Biochemist: The surface this antibody Fv covers on its target, a NUDIX hydrolase from Actinomycetes, takes in strands bearing tryptophans and arginines, nearby loops and the side of a helix.

The target sequence: MPKAAIMVVLDGLGNVLMMWRHRFIIDRWVWELPGGYVDPDEDPAITAAREVEEETGWRPRDVRPLGSFQPSVGTTDAENLLYVAMGADHIGDPVDINEAERVRWIPLASVRDRMARGEIVGAASQVALLHVLAYPPT

The starting design, numbered sequentially along each chain: VH: QITLKESGPTLVKPTQTLTLTCTFSGFSLSTPGTGVSWIRQPPGKALEWLASIFSDNKQDNNPSLKSRLTVTKDTSKNQVVLTMTNMDPVDTATYYCARVLDPRGGTEYLDVWGQGTLVTVSS VL: DIQMTQSPSSLSTSVGDRVTITCRASQGVYNFLAWYQQKPGKAPKLLIYAADKLQSGVASRFSGSGSGTDFTFTISSLQPEDVATYFCQQSENFSYTFGQGTKLEIK

The two are predicted to dock like this:
Amino acid sequence: MPKAAIMVVLDGLGNVLMMWRHRFIIDRWVWELPGGYVDPDEDPAITAAREVEEETGWRPRDVRPLGSFQPSVGTTDAENLLYVAMGADHIGDPVDINEAERVRWIPLASVRDRMARGEIVGAASQVALLHVLAYPPT
Amino acid sequence: QITLKESGPTLVKPTQTLTLTCTFSGFSLSTPGTGVSWIRQPPGKALEWLASIFSDNKQDNNPSLKSRLTVTKDTSKNQVVLTMTNMDPVDTATYYCARVLDPRGGTEYLDVWGQGTLVTVSS
Amino acid sequence: DIQMTQSPSSLSTSVGDRVTITCRASQGVYNFLAWYQQKPGKAPKLLIYAADKLQSGVASRFSGSGSGTDFTFTISSLQPEDVATYFCQQSENFSYTFGQGTKLEIK
């Protein structure tokens, strides 16, 4: 299975870059971290940074590994690689985004409440955000 | 100096379509995080947001009116156009356009407003 | 749909008094809240954004506070030119809703 790379992009002002998108299978609008599948011959950190730029229009800076996890270790080998970026530059409009989707800088302080309200449901998004909340990067 | 001005018909008959144009100066819809919103206020009543359109072409519409609203922009002319179908006497209101800013964090706010135009819907 | 309820609906007080107006959201809106002033026959004017940030060019007697569901707007010392209707507005869910307004008058 191709690995997935997911990025927590922080602005240094207490906010994280997220996407508001519709998930067809659950028929819900949710906040998710940007990311995508890793190309077999590419550094996963480079893939993650490229996906962030394409989906959000922001180019991450100072990318660091955050960890990894297996969402269904008992049934599927589908590793998720997690990264954090310490800053980002606004390059322009996102080139790979649905017309109805939104990109927003979300206060980190709101993330736990948004999880409790069902606005953040994806495993990679929850794991990465909870990691950053438990172990704030410096 | 930032200004916005609403123009269009002041009297519309029930079932007709209203088209209003917002012409603005002093800012551009090519600036990231900048948009134009339409808001209305029935006489003596609260403000009601209708729709917003941003520099990146994202649009937000009041869900209760979504099927009746179309918003378009012409960045080269500094114009935003609101179209609202199937007008009814309850739609009688002063219609405003305003600049909306959303630089970060989702604290979208309407910092400069046009003077408004009263649209009366009656037979 | 997030409803904004203002209290009181009208208020009559004296020049120099402290004025307090409250706004309650039907669900949490974090700090995604703004306050506007509207004089009769005029467009609204932005006073406060992000719950507590004073807009440029607005007098320092105006302030805002609160987060989540409960917000307060204060005029520290009422002036004659502050006679107006005041509205709160939330922007948390990509859909803006305004409070019904508080009409402020001088005795």

Structural biologist: The structures and all effects on binding come from a model, with nothing measured at the bench.

Biochemist: What happens with VH aspartate 56 to glycine plus VL phenylalanine 94 to glycine?

Structural biologist: Binding is predicted to weaken greatly against the reference, our best design so far. VH Asp56 originally touches target Asp93, and VL Phe94 nestles among target Trp20, Trp31, Arg102 and Arg104. Glycines offer no side chains for that packing, but the candidate has no reliable structure, and neither change is isolated.

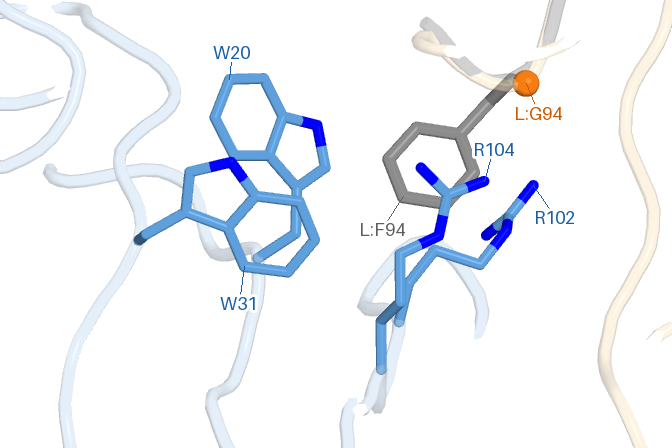
VL phenylalanine 94 to glycine, overlaid on the reference pose, with the old side chain gray, the new residue orange, and target Trp20, Trp31, Arg102 and Arg104 blue. Each close-up shows one of several predicted models, with close polar atoms joined by dashes; the text counts only contacts that most of the models share.

Biochemist: And VH arginine 104 to leucine, in CDR-H3?

Structural biologist: That is predicted to weaken binding. The arginine forms a salt bridge with target Asp11 and leans against target Trp105. Leucine's placement is uncertain, but it plausibly gives up the bridge without compensation.

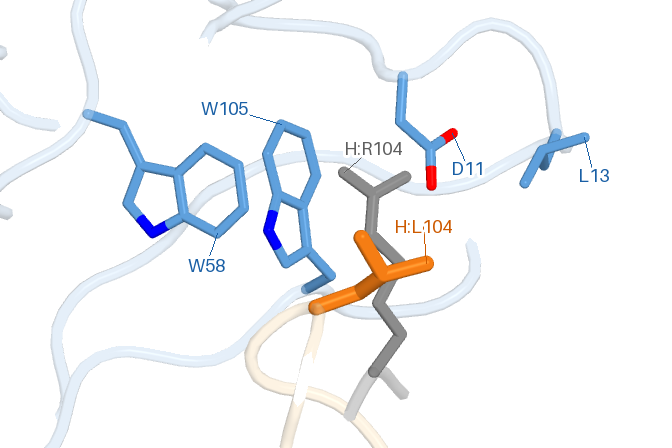
VH arginine 104 to leucine, near target Asp11 and Trp105.

Biochemist: What about VL phenylalanine 94 to tyrosine?

Structural biologist: Predicted binding weakens. No dependable pose emerges, though the added hydroxyl may fit poorly where this CDR-L3 ring meets the target's tryptophans and arginines.

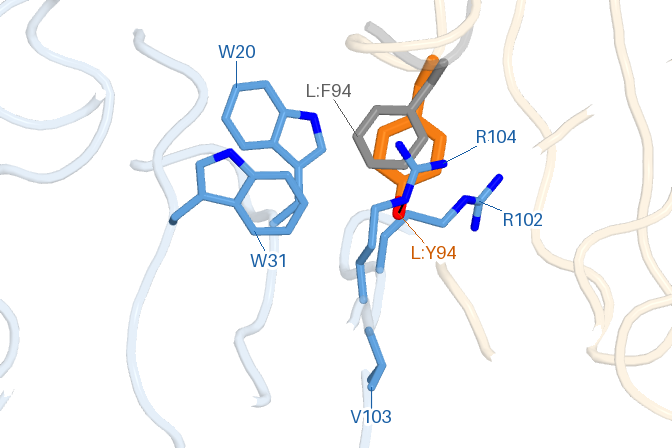
VL phenylalanine 94 to tyrosine, near target Trp20, Trp31, Arg102 and Arg104.

Biochemist: VH glycine 106 to phenylalanine?

Structural biologist: Predicted binding is essentially unchanged, so the reference stays. The glycine only grazes target Arg104, while the ring reaches target Asn15. VH Pro32 gains contact with target Gly92, but VH Gln59 loses its backbone hydrogen bond to target Arg102, so the effects may cancel.

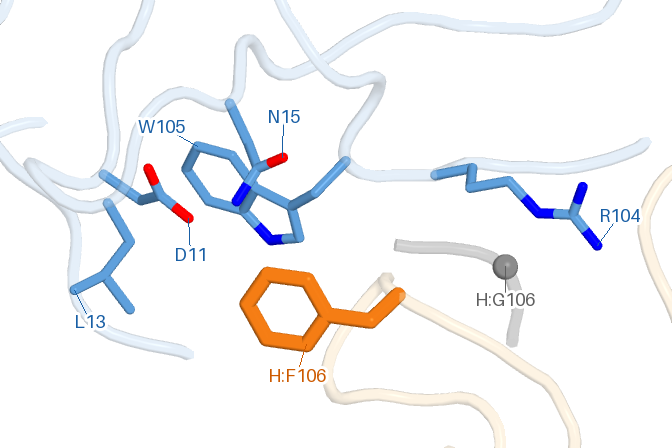
VH glycine 106 to phenylalanine, near target Asn15 and Arg104.

Biochemist: How does VL phenylalanine 94 to glutamine fare?

Structural biologist: It is predicted to weaken binding sharply. The new contacts are unresolved, but a flexible polar amide probably cannot replace a flat ring against target Trp20 and Trp31.

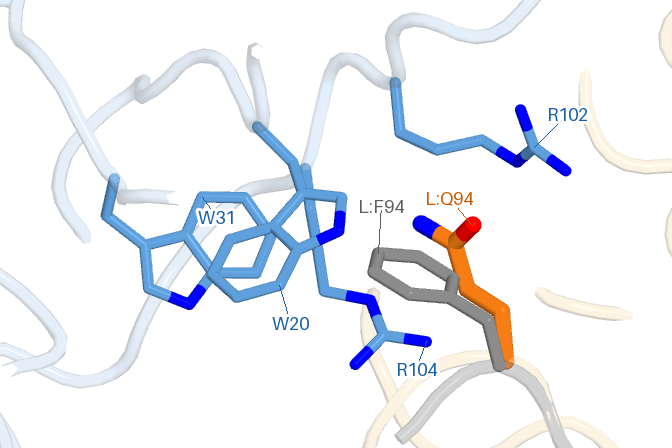
VL phenylalanine 94 to glutamine, overlaid on the reference pose beside target Trp20 and Trp31.

Biochemist: And VL tyrosine 30 to asparagine, in CDR-L1?

Structural biologist: Weaker binding is predicted. The tyrosine lies along the target helix, touching Ser110, Arg114 and Arg117 and hydrogen bonding to Asp113. Asparagine is probably too short to span them, though the model cannot place this candidate reliably.

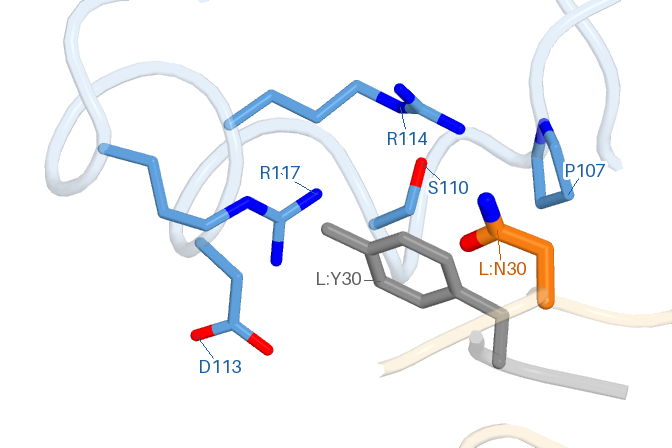
VL tyrosine 30 to asparagine, near target Ser110, Asp113, Arg114 and Arg117.

Biochemist: What of VH aspartate 56 to lysine with VL glutamate 92 to glutamine?

Structural biologist: Together they are predicted to weaken binding severely. VL Glu92 forms salt bridges with target Arg114 and Arg117, which neutral glutamine cannot do. The lysine also reverses the charge beside target Asp93, and with paired changes and no trustworthy pose, the cause stays open.

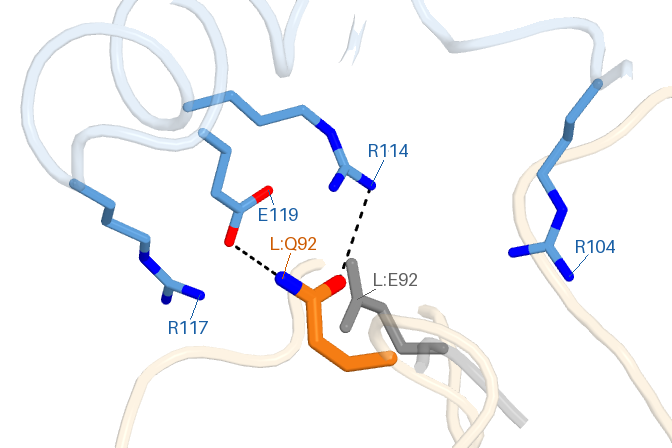
VL glutamate 92 to glutamine, near target Arg114 and Arg117.

Biochemist: VH glutamine 59 to threonine with VL phenylalanine 94 to aspartate?

Structural biologist: The prediction is much weaker binding, with no settled structure. VH Gln59 bonds to target Arg102 through its backbone, which threonine could in principle preserve. Aspartate removes the ring from the target's tryptophans, making it the likelier culprit, though it is not isolated.

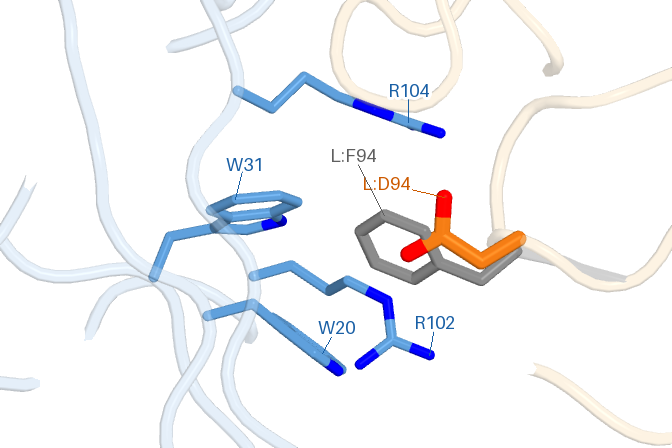
VL phenylalanine 94 to aspartate, overlaid on the reference pose beside target Trp20, Trp31, Arg102 and Arg104.

Biochemist: Suppose VH proline 32 to arginine accompanies VH arginine 104 to leucine?

Structural biologist: That pair is predicted to weaken binding. The CDR-H1 proline rests against target His90, and the replacements' contacts are uncertain. The leucine is unfavorable alone, and the new arginine evidently does not rescue it.

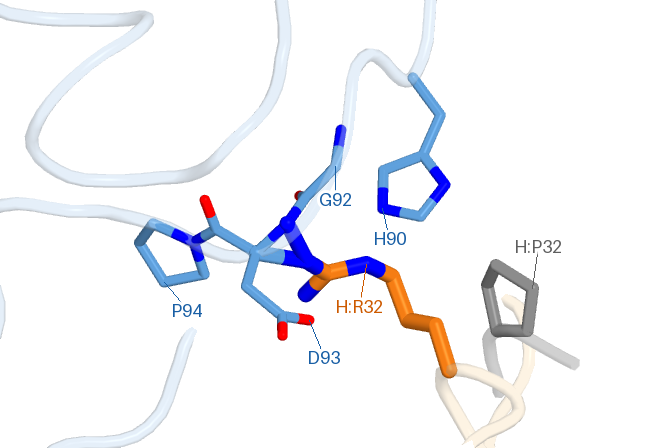
VH proline 32 to arginine, near target His90 and Asp93.

Biochemist: And VH arginine 104 to asparagine with VH glycine 105 to asparagine?

Structural biologist: This candidate is predicted to strengthen binding and becomes the reference. The salt bridge to target Asp11 goes, but VH Asn104 makes a backbone hydrogen bond to target Trp105. VH Asn105 keeps glycine's backbone pairing with that tryptophan, hydrogen bonds to target Trp58 and the backbone of target Val103, and presses against that valine. Short amides seem to suit these strands, although neither change earns the credit alone.

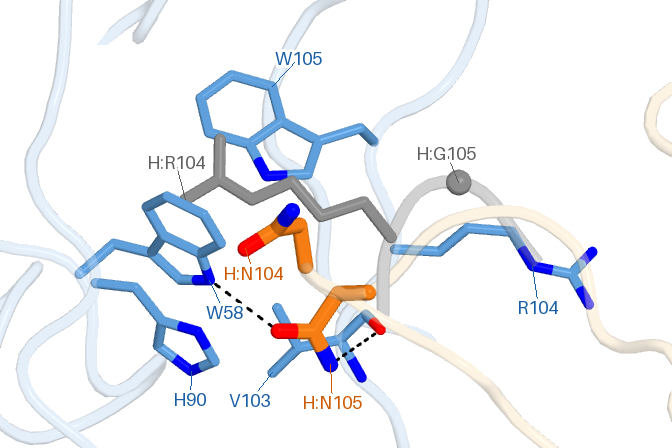
VH arginine 104 and glycine 105 to asparagine, with the old binder overlaid on the new pose, near target Trp58, Val103 and Trp105.

Biochemist: What about VH phenylalanine 54 to tryptophan, in CDR-H2?

Structural biologist: Predicted binding strengthens, so the change joins the reference. Neither ring touches the target consistently, leaving no direct explanation. Elsewhere, VH Asn104 gains a hydrogen bond to target His90 and VL Phe32 regains contact with target Pro107, suggesting an indirect effect.

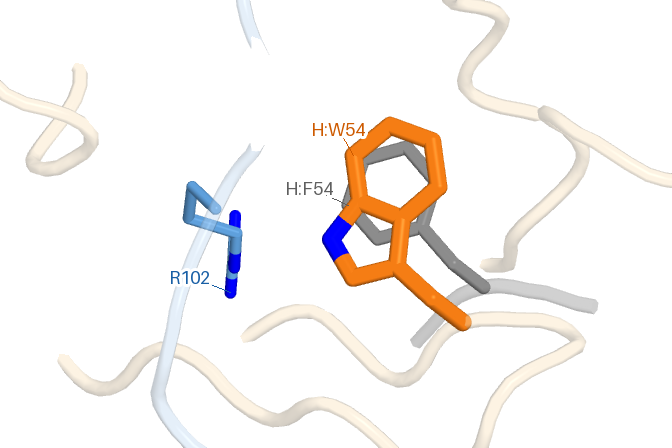
VH phenylalanine 54 to tryptophan, shown with target Arg102.

Biochemist: VH asparagine 104 to lysine with VL glutamate 92 to aspartate?

Structural biologist: Binding is predicted to weaken greatly. The lysine still touches target Trp58 but loses the bond to target His90. The aspartate keeps the salt bridges but loses a backbone hydrogen bond to target Arg104. VH Asn105 also lets go of target Trp58 and Val103. Those losses apparently outweigh new contacts from VL Tyr30 to target Pro107 and VL Asn93 to target Trp20 and Trp31. Either change could be responsible.

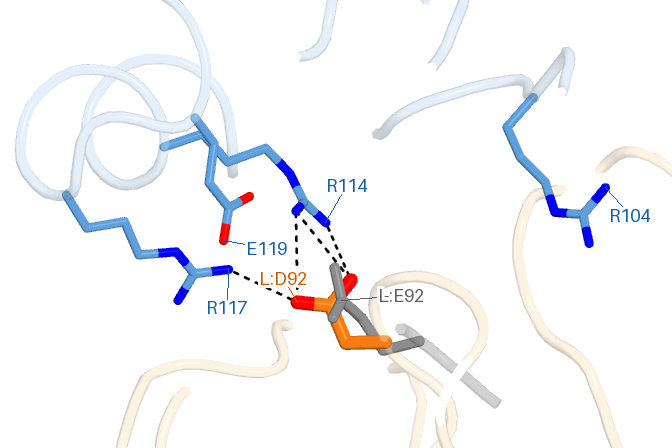
VL glutamate 92 to aspartate, near target Arg104, Arg114 and Arg117.

Biochemist: And VL phenylalanine 94 to glutamate?

Structural biologist: Far weaker binding is predicted, without a credible pose. Target Arg102 and Arg104 might seem to invite an acid, but alongside the tryptophans they probably serve as a packing surface for the ring.

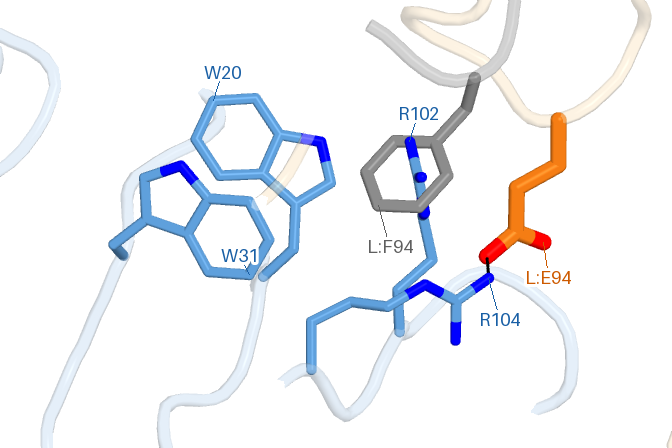
VL phenylalanine 94 to glutamate, near target Trp20, Trp31, Arg102 and Arg104.

Biochemist: How about VH glycine 106 to tyrosine?

Structural biologist: It is predicted to strengthen binding and is kept. Where glycine hardly reaches the target, tyrosine lies against target Asp11 and Trp105 and hydrogen bonds to that aspartate. Meanwhile, VH Lys58 loses contact with target Glu99, and VH Glu108 its salt bridge to target Arg104. The hydroxyl may explain the contrast with phenylalanine, but the reference also differs, since VH Arg104 no longer occupies target Asp11.

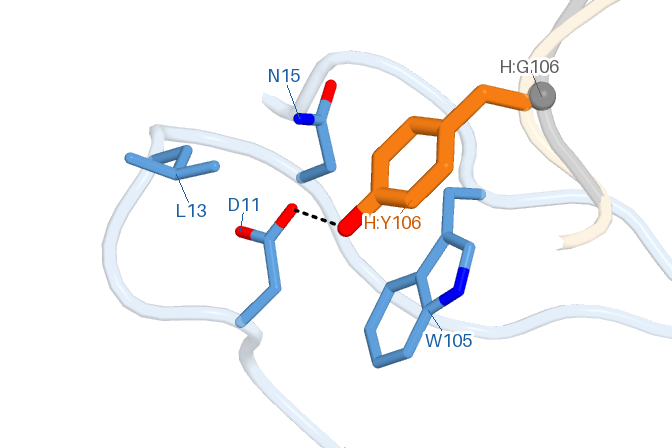
VH glycine 106 to tyrosine, near target Asp11 and Trp105.

Biochemist: Which design comes out best?

Structural biologist: The one carrying VH Trp54, Asn104, Asn105 and Tyr106, which together are predicted to strengthen binding greatly over the start, with a confidently modelled interface.

Its sequence: VH: QITLKESGPTLVKPTQTLTLTCTFSGFSLSTPGTGVSWIRQPPGKALEWLASIWSDNKQDNNPSLKSRLTVTKDTSKNQVVLTMTNMDPVDTATYYCARVLDPNNYTEYLDVWGQGTLVTVSS VL: DIQMTQSPSSLSTSVGDRVTITCRASQGVYNFLAWYQQKPGKAPKLLIYAADKLQSGVASRFSGSGSGTDFTFTISSLQPEDVATYFCQQSENFSYTFGQGTKLEIK

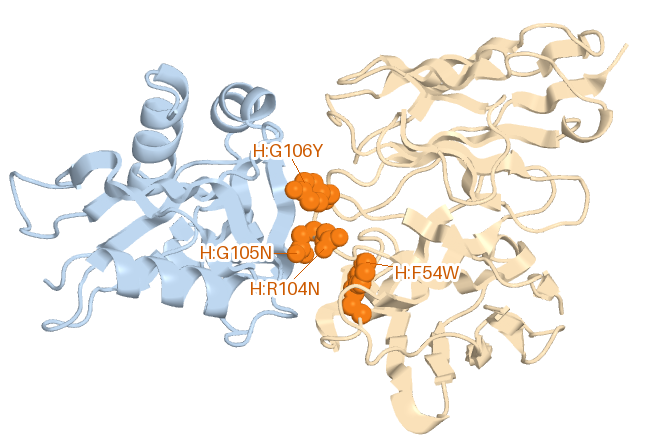
The whole final complex, with the target pale blue, the binder pale orange and side chains that differ from the start as orange spheres.

Biochemist: So what does this target want from a binder?

Structural biologist: The predictions favor an unadorned aromatic ring, VL Phe94, against target Trp20 and Trp31. Along the target helix, they favor the long, hydrogen-bonding ring of VL Tyr30 and probably the acidic VL Glu92. In CDR-H3, they favor small neutral amides at VH 104 and 105 to bond with the strands, and tyrosine at VH 106 to reach target Asp11. VH Trp54 seems to help indirectly.

They argue against hydroxyl, amide or acidic groups at VL 94, asparagine at VL 30 and leucine at VH 104. Lysine at VH 104 and shortening or neutralizing VL Glu92 also look best avoided, though that evidence comes only from paired changes.